Researcher: The target is an RNA-binding protein from Leptotrichiaceae, with this sequence: MSKYLKTVSFWIDELIQDKDKYEIKEETQGKNLNIYVDVQKSCMGKIIGRNGNIITAIRNQINTISKKDKMNVKIIVKDI

The starting nanobody, numbered sequentially along its chain, is: EVQLVESGGGLVQTGGSLRLSCTASGSPISKMPAGWYRQVPGTQYELVAGIRLDGSTYYEDSVKGRFTISRDNAKNTLYLQMNSLKPEDTGMYYCAGFDISGGRASWGQGTQVTVSS

Backbone model:
């Protein structure tokens, strides 16, 4: 589990508070890392937030870390 | 905008203690899940300790029993008490917080911790 996945999981756990309702996976190729957040449709709004403000905040924090590590990190959110 | 400013780093000998502080502005620390990250030289950033809104905590295995995260709501400040420090704890320590109601996340500029043998 990468430090990016641990970070995203820490924040998502706070938002949803039920690990049975989401799954997080990562794929890495060199400097590119994709984090897939699969979440039950009923919980999608908790992660996205009004006008996307919550997912944007999470992406901004990850981008701050990834810039310092010189990594390209993307967070992809889908319902299941 | 939420702003976080770290302080309390410094040089300390093996076995010593430091208390890091993170003062928040723009939002109450009591309404943020928050944590401390570090970058040990030559490694990627890692979440060392976290505290949720309900007060439950997370600690990386290497610091369990030695580090304690806490909040002081009156001072709008997050703390990391670091005891029994080891040279491998040397690194730059960053405070991070997520204001859920405002949809904002912040990351401080860091404070250096150096543990000599």
């Amino acid at each position: 589990m990468s430090k990016y996945l641990k970070t995203v999981s820490f924040w998502i756990d706070e938002l949803i508070q039920d690990k049975d309702k989401y799954e997080i996976k990562e794929e890495t190729q060199g400097k590119n890392l994709n984090i897939y957040v699969d979440v039950q449709k009923s919980c999608m709004g908790k992660i996205i937030g009004r006008n996307g403000n919550i997912i944007t905040a999470i992406r901004n924090q990850i981008n701050t870390i990834s810039k310092k590590d010189k990594m390209n990190v993307k967070i992809i959110v889908k319902d299941i | 905008e939420v702003q976080l400013v770290e302080s309390g780093g410094g040089l300390v000998q093996t076995g010593g203690s430091l208390r890091l502080s993170c003062t928040a502005s723009g939002s109450p620390i009591s309404k943020m899940p928050a944590g401390w990250y570090r970058q040990v030289p030559g490694t990627q950033y890692e979440l060392v300790a976290g505290i949720r809104l309900d007060g439950s905590t997370y600690y990386e295995d290497s610091v369990k029993g030695r580090f304690t995260i806490s909040r002081d709501n009156a001072k709008n400040t997050l703390y990391l008490q670091m005891n029994s420090l080891k040279p491998e704890d040397t690194g730059m320590y960053y405070c991070a917080g997520f204001d859920i109601s405002g949809g904002r996340a912040s990351w401080g500029q860091g404070t250096q911790v150096t543990v000599s043998s």

How does it sit?

Modeller: It has no dependable placement on the target. Every structure and binding effect here is predicted, and none is measured. Each design is compared with the incumbent, the best so far.

Researcher: Does binding rise with lysine in place of Gly97, in the nanobody's CDR3, which has no settled contacts?

Modeller: No, it is predicted to fall, so glycine stays. The placement remains uncertain, leaving no contacts to explain why.

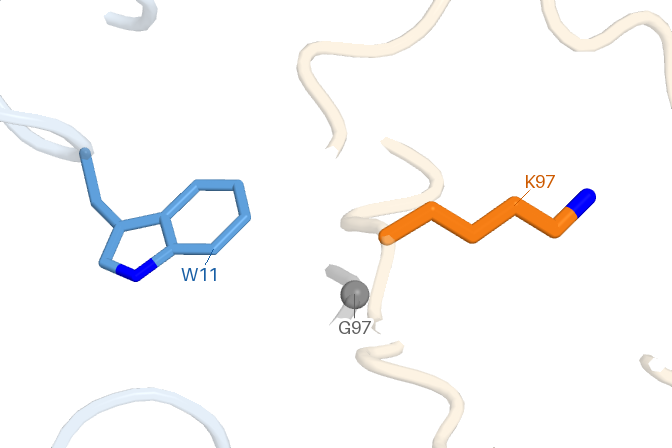
Lysine in place of Gly97 near target Trp11, with the old side chain gray, the new one orange and target residues blue. Each close-up shows one of several predicted models, with close polar atoms joined by dashes; a bond that most other predictions lack is treated as absent in the text.

Researcher: Next door, Phe98 also lacks a known partner. Would leucine there bind weaker or stronger?

Modeller: Stronger, most likely, and it becomes the incumbent. A definite pose appears, with Leu98 against the target's Trp11 and Ala57. A smaller, nonpolar side chain may fit this helical surface where the ring cannot.

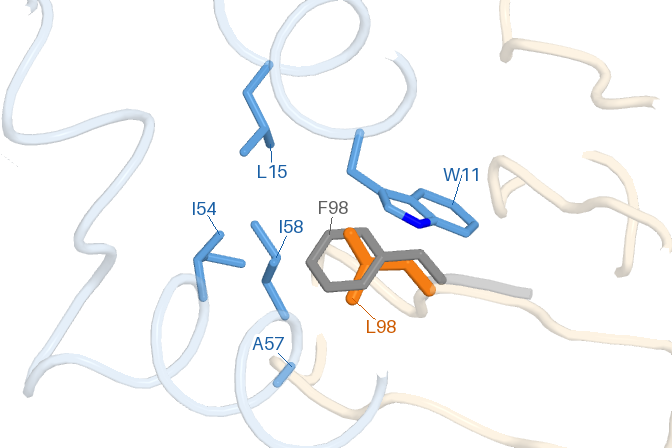
Leucine in place of Phe98, with target Trp11, Leu15, Ile54, Ala57 and Ile58.

Researcher: CDR3's Ala105 rests on the target's Ala57 and Gln61. Is serine there likely to reinforce the interaction?

Modeller: Yes, likely reinforced, and we keep it. Ser105 retains the Gln61 contact, while the nanobody's Tyr37 shifts a hydrogen bond from target Thr7 to Gln61 and its Tyr45 reaches target Asp69. The benefit may come from this resettling.

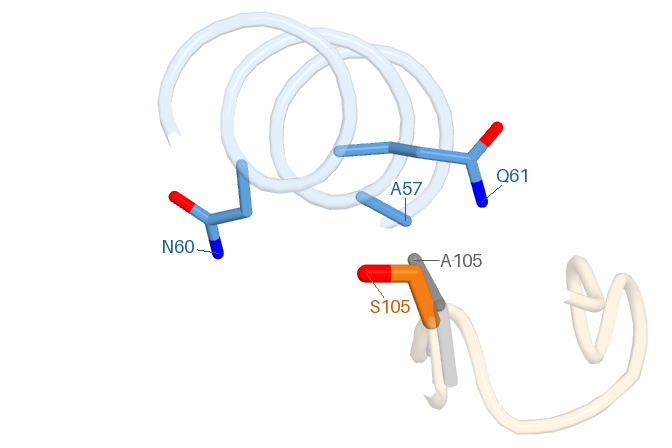
Serine in place of Ala105, with target Ala57, Asn60 and Gln61.

Researcher: Leu98 now touches the target's Trp11, Ala57 and Ile58. Which way does asparagine there push binding?

Modeller: Sharply downward in the prediction, so leucine stays. Asn98 holds only Trp11. It is about leucine's size, but its polar amide probably suits this greasy patch poorly.

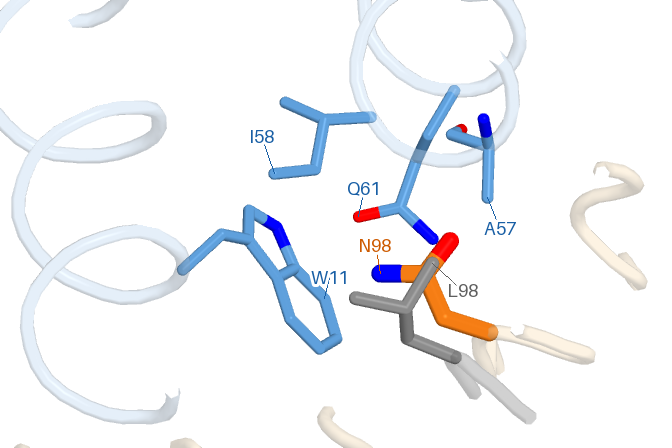
Asparagine in place of Leu98, with target Trp11, Ala57, Ile58 and Gln61.

Researcher: In CDR2, Asp54 has no lasting contact with the target. Does binding rise with asparagine in its place?

Modeller: No, predicted binding stays flat, and the incumbent stands. Asn54 finds no partner either, so the charge here seems unimportant.

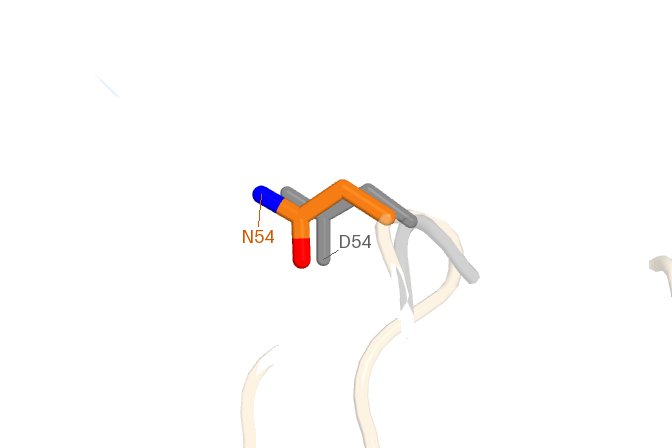
Asparagine in place of Asp54, with no target residue close enough to draw.

Researcher: CDR2's Tyr58 lies against the target's Phe10. Would a phenylalanine variant bind weaker or stronger?

Modeller: Probably neither; roughly equal, so tyrosine stays. Phe58 keeps Phe10 and adds target Lys6, suggesting the hydroxyl contributes little.

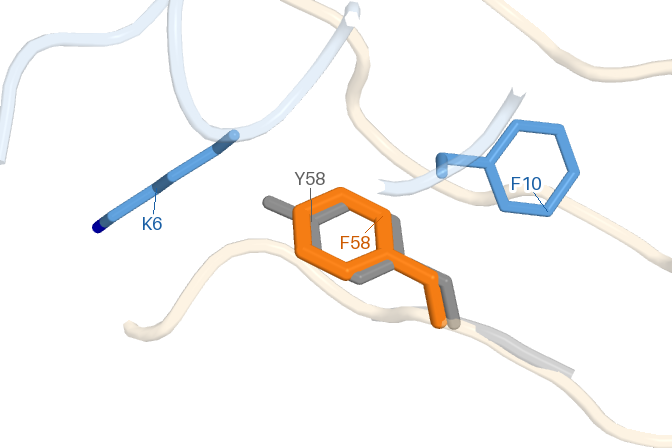
Phenylalanine in place of Tyr58, with target Lys6 and Phe10.

Researcher: Take tyrosine in place of CDR1's Pro33, which touches target Trp11 and Glu14, plus methionine in place of Leu98, on target Trp11, Ala57 and Ile58. Is the interaction reinforced?

Modeller: No, likely badly undermined, and both are dropped. The nanobody loses its defined placement. Either change could be responsible.

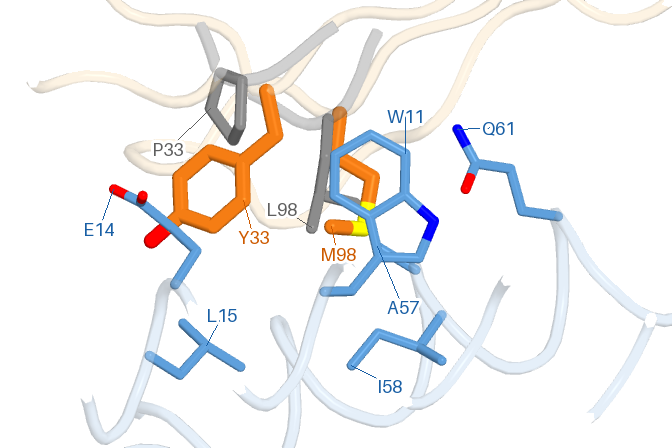
Tyrosine in place of Pro33 and methionine in place of Leu98, with target Trp11, Glu14, Ala57 and Ile58.

Researcher: In which direction does phenylalanine alone in place of Pro33, beside target Trp11 and Glu14, push binding?

Modeller: Steeply downward, as modelled, so proline remains. The pose is again unresolved. An aromatic ring may be too bulky here, or the loop may need proline's rigidity. Tyrosine could therefore account for the previous loss, though methionine isn't cleared.

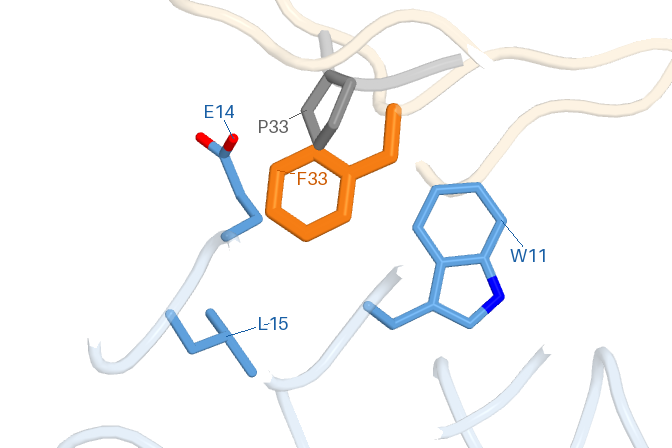
Phenylalanine in place of Pro33, with target Trp11, Glu14 and Leu15.

Researcher: Gly97 grazes target Gln61, and Leu98 sits in its nonpolar patch. Does binding rise with arginine in place of Gly97 and valine in place of Leu98?

Modeller: No, it is predicted to fall heavily, and neither is kept. Arg97 hydrogen-bonds to Gln61 through its backbone, and Val98 trades target Ile58 for Gln61. These contacts don't explain so large a loss.

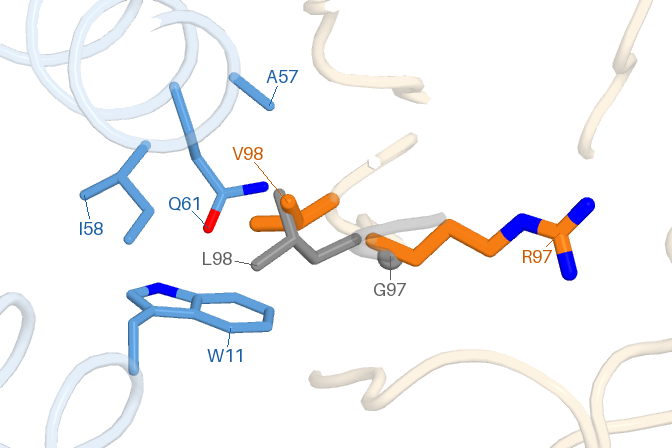
Arginine in place of Gly97 and valine in place of Leu98, with target Trp11, Ala57, Ile58 and Gln61.

Researcher: CDR2's Gly50 brushes target Phe10, and CDR3's Arg104 brushes target Ala57. With asparagine and lysine in their respective places, is binding weaker or stronger?

Modeller: Much weaker, most likely, so the incumbent holds. No reliable pose survives. A side chain at 50 might crowd Phe10, but the changes aren't separated.

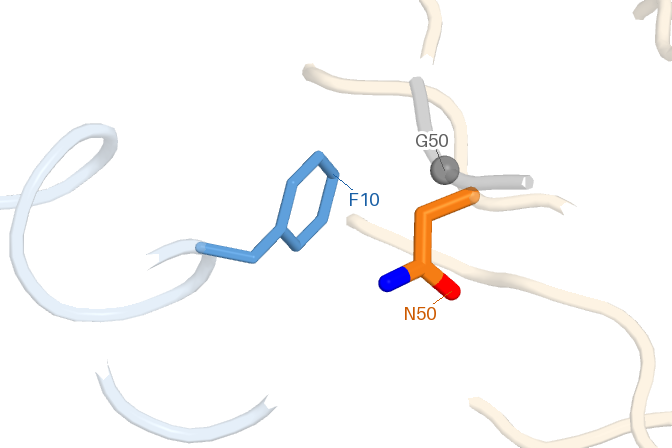
Asparagine in place of Gly50, with target Phe10.

Researcher: With Ser105 present, would phenylalanine back in place of Leu98, against target Trp11, Ala57 and Ile58, reinforce the interaction?

Modeller: No, it is likely severely undermined, and leucine stays. The placement turns uncertain, as at the start, again suggesting that the ring doesn't fit.

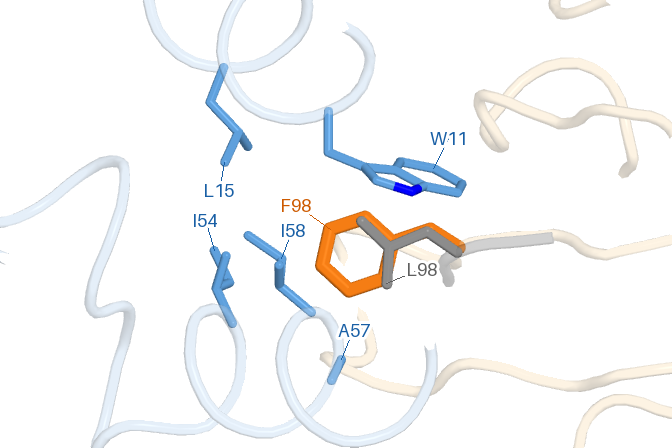
Phenylalanine in place of Leu98, with target Trp11, Leu15, Ile54, Ala57 and Ile58.

Researcher: Ala96, at the base of CDR3, skims the target's Trp11 and Gln61. Where does glutamine there push binding?

Modeller: Far downward in the prediction, so alanine stays. Gln96 hydrogen-bonds to Gln61, and the nanobody's Gln44 and Tyr45 gain contacts with target Lys3. But its Tyr37 loses a hydrogen bond to Trp11, and Tyr45 leaves target Ile65. The longer side chain probably nudges the framework out of position.

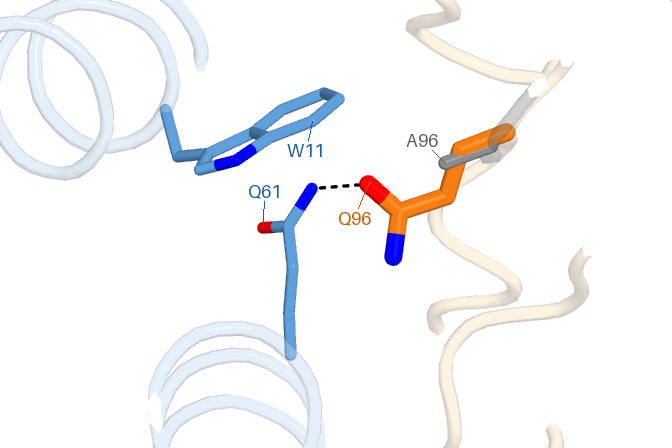
Glutamine in place of Ala96, with target Trp11 and Gln61.

Researcher: CDR2's Arg52 lies along the target's Phe10, Asp13 and Glu14, forming a salt bridge with Asp13. Does binding rise with histidine in its place?

Modeller: Yes, it is predicted to rise, giving a new incumbent. His52 keeps those neighbours, exchanging the salt bridge for a hydrogen bond to Glu14. The nanobody's Gly97 backbone and Trp107 now bond to target Gln61, while Tyr37 switches back to target Thr7. The compact ring may let the whole face seat better.

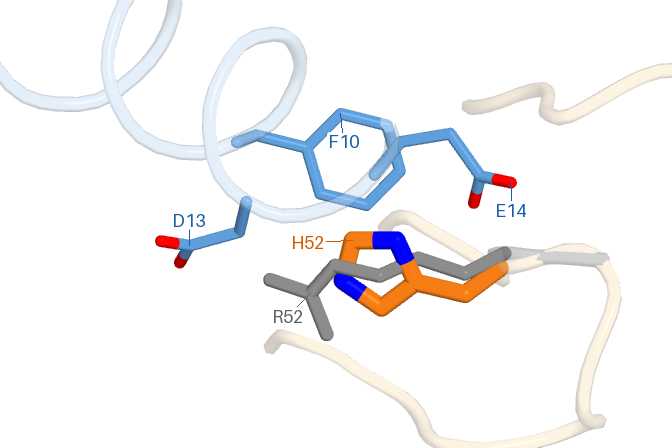
Histidine in place of Arg52, with target Phe10, Asp13 and Glu14.

Researcher: Leu98 now contacts target Trp11 and Ala57. Would valine alone in its place bind weaker or stronger?

Modeller: Probably roughly equal, so leucine is retained. Val98 keeps Trp11 and swaps Ala57 for Gln61. That casts suspicion on Arg97 in the earlier pair, although His52 was absent then.

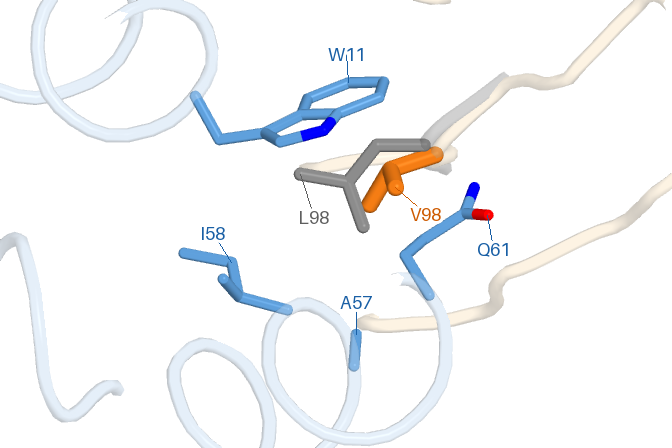
Valine in place of Leu98, with target Trp11, Ala57, Ile58 and Gln61.

Researcher: Gly97 has its backbone bond to target Gln61, and CDR3's Gly103 lightly meets target Asn53, Ile54 and Ala57. Do tyrosine in place of Gly97 and valine in place of Gly103 reinforce the interaction?

Modeller: No, it is likely greatly undermined, and both are discarded. Position 97 and the nanobody's Trp107 lose their bonds to Gln61, and Val103 has no stable contact. Added bulk may distort the loop, though I can't apportion the blame.

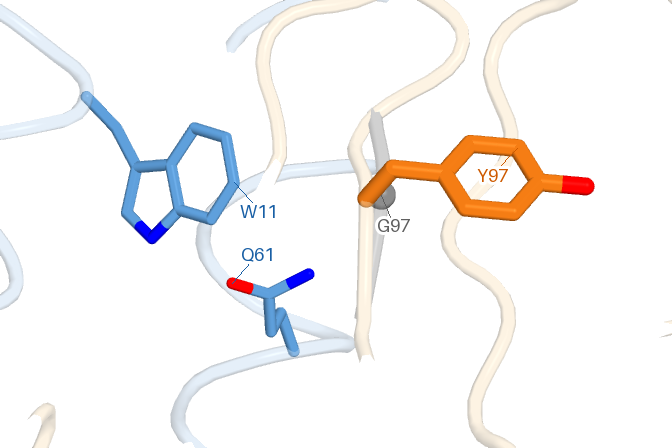
Tyrosine in place of Gly97, with target Trp11 and Gln61.

Researcher: CDR1's Ala34 just reaches target Phe10 and Trp11, and Leu98 rests on target Trp11 and Ala57. Which way do methionine in place of Ala34 and isoleucine in place of Leu98 push binding?

Modeller: Upward, as predicted, and both carry forward. Met34 remains marginal, while Ile98 adds target Ile58 and Gln61, and the nanobody's Ser106 backbone bonds to Gln61. Isoleucine may fill the patch better, but neither change appears alone, so credit is unassigned.

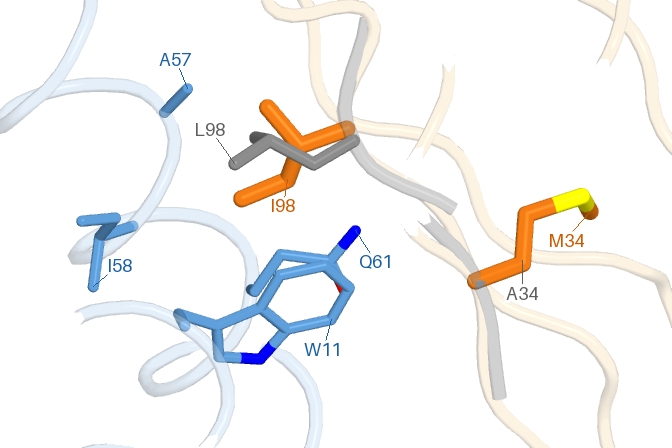
Methionine in place of Ala34 and isoleucine in place of Leu98, with target Trp11, Ala57, Ile58 and Gln61.

Researcher: Does binding rise with only valine in place of Gly103, which skirts target Asn53, Ile54 and Ala57?

Modeller: No, predicted binding falls, and glycine stays. Val103 presses against Asn53 and Ile54, but the nanobody's Ser105 loses contact with Ala57. The loop may need glycine's flexibility.

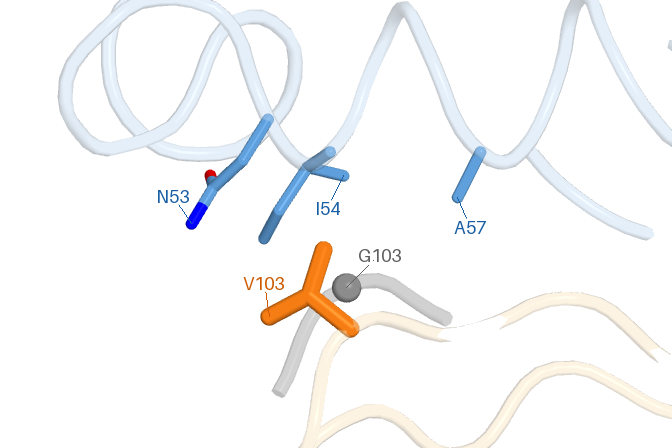
Valine in place of Gly103, with target Asn53, Ile54 and Ala57.

Researcher: Which design is best overall?

Modeller: The one with Met34, His52, Ile98 and Ser105. It has a confident modelled interface and is predicted to bind far better than the start: EVQLVESGGGLVQTGGSLRLSCTASGSPISKMPMGWYRQVPGTQYELVAGIHLDGSTYYEDSVKGRFTISRDNAKNTLYLQMNSLKPEDTGMYYCAGIDISGGRSSWGQGTQVTVSS

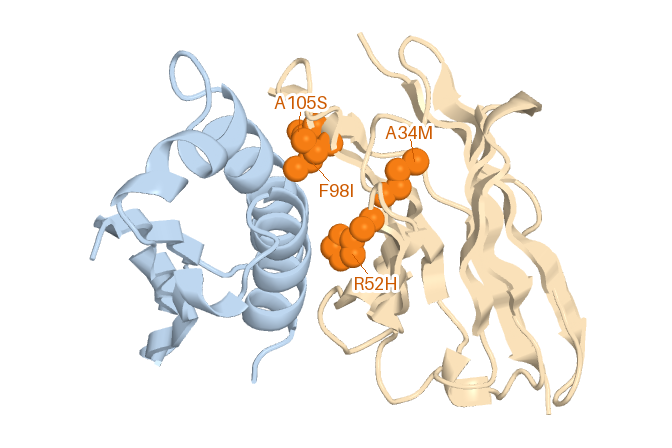
The final complex, target pale blue and nanobody pale orange, with side chains that differ from the start as orange spheres.

Researcher: What does this target want from a binder?

Modeller: The predictions favor a close fit to its helices. Binder position 98 needs a medium, branched, nonpolar side chain against target Trp11, Ala57 and Ile58. Compact Pro33 and His52 suit the stretch from target Phe10 to Glu14, with the binder's Leu53 beside Glu14 and an aromatic ring at 58 on Phe10. Target Gln61 takes hydrogen bonds from the binder's Trp107 and the backbones of Gly97 and Ser106, with small Ser105 alongside.

The framework contributes too: Tyr37 bonds to target Thr7 and Trp11, Tyr45 lies on target Ile65 and Lys68, Leu47 covers target Thr7 and Phe10, and Glu46 pairs with target Lys3.

The predictions disfavor aromatic rings at binder positions 33 and 98, a polar amide at 98, and larger residues at 96, 97 and 103, even when these add a contact.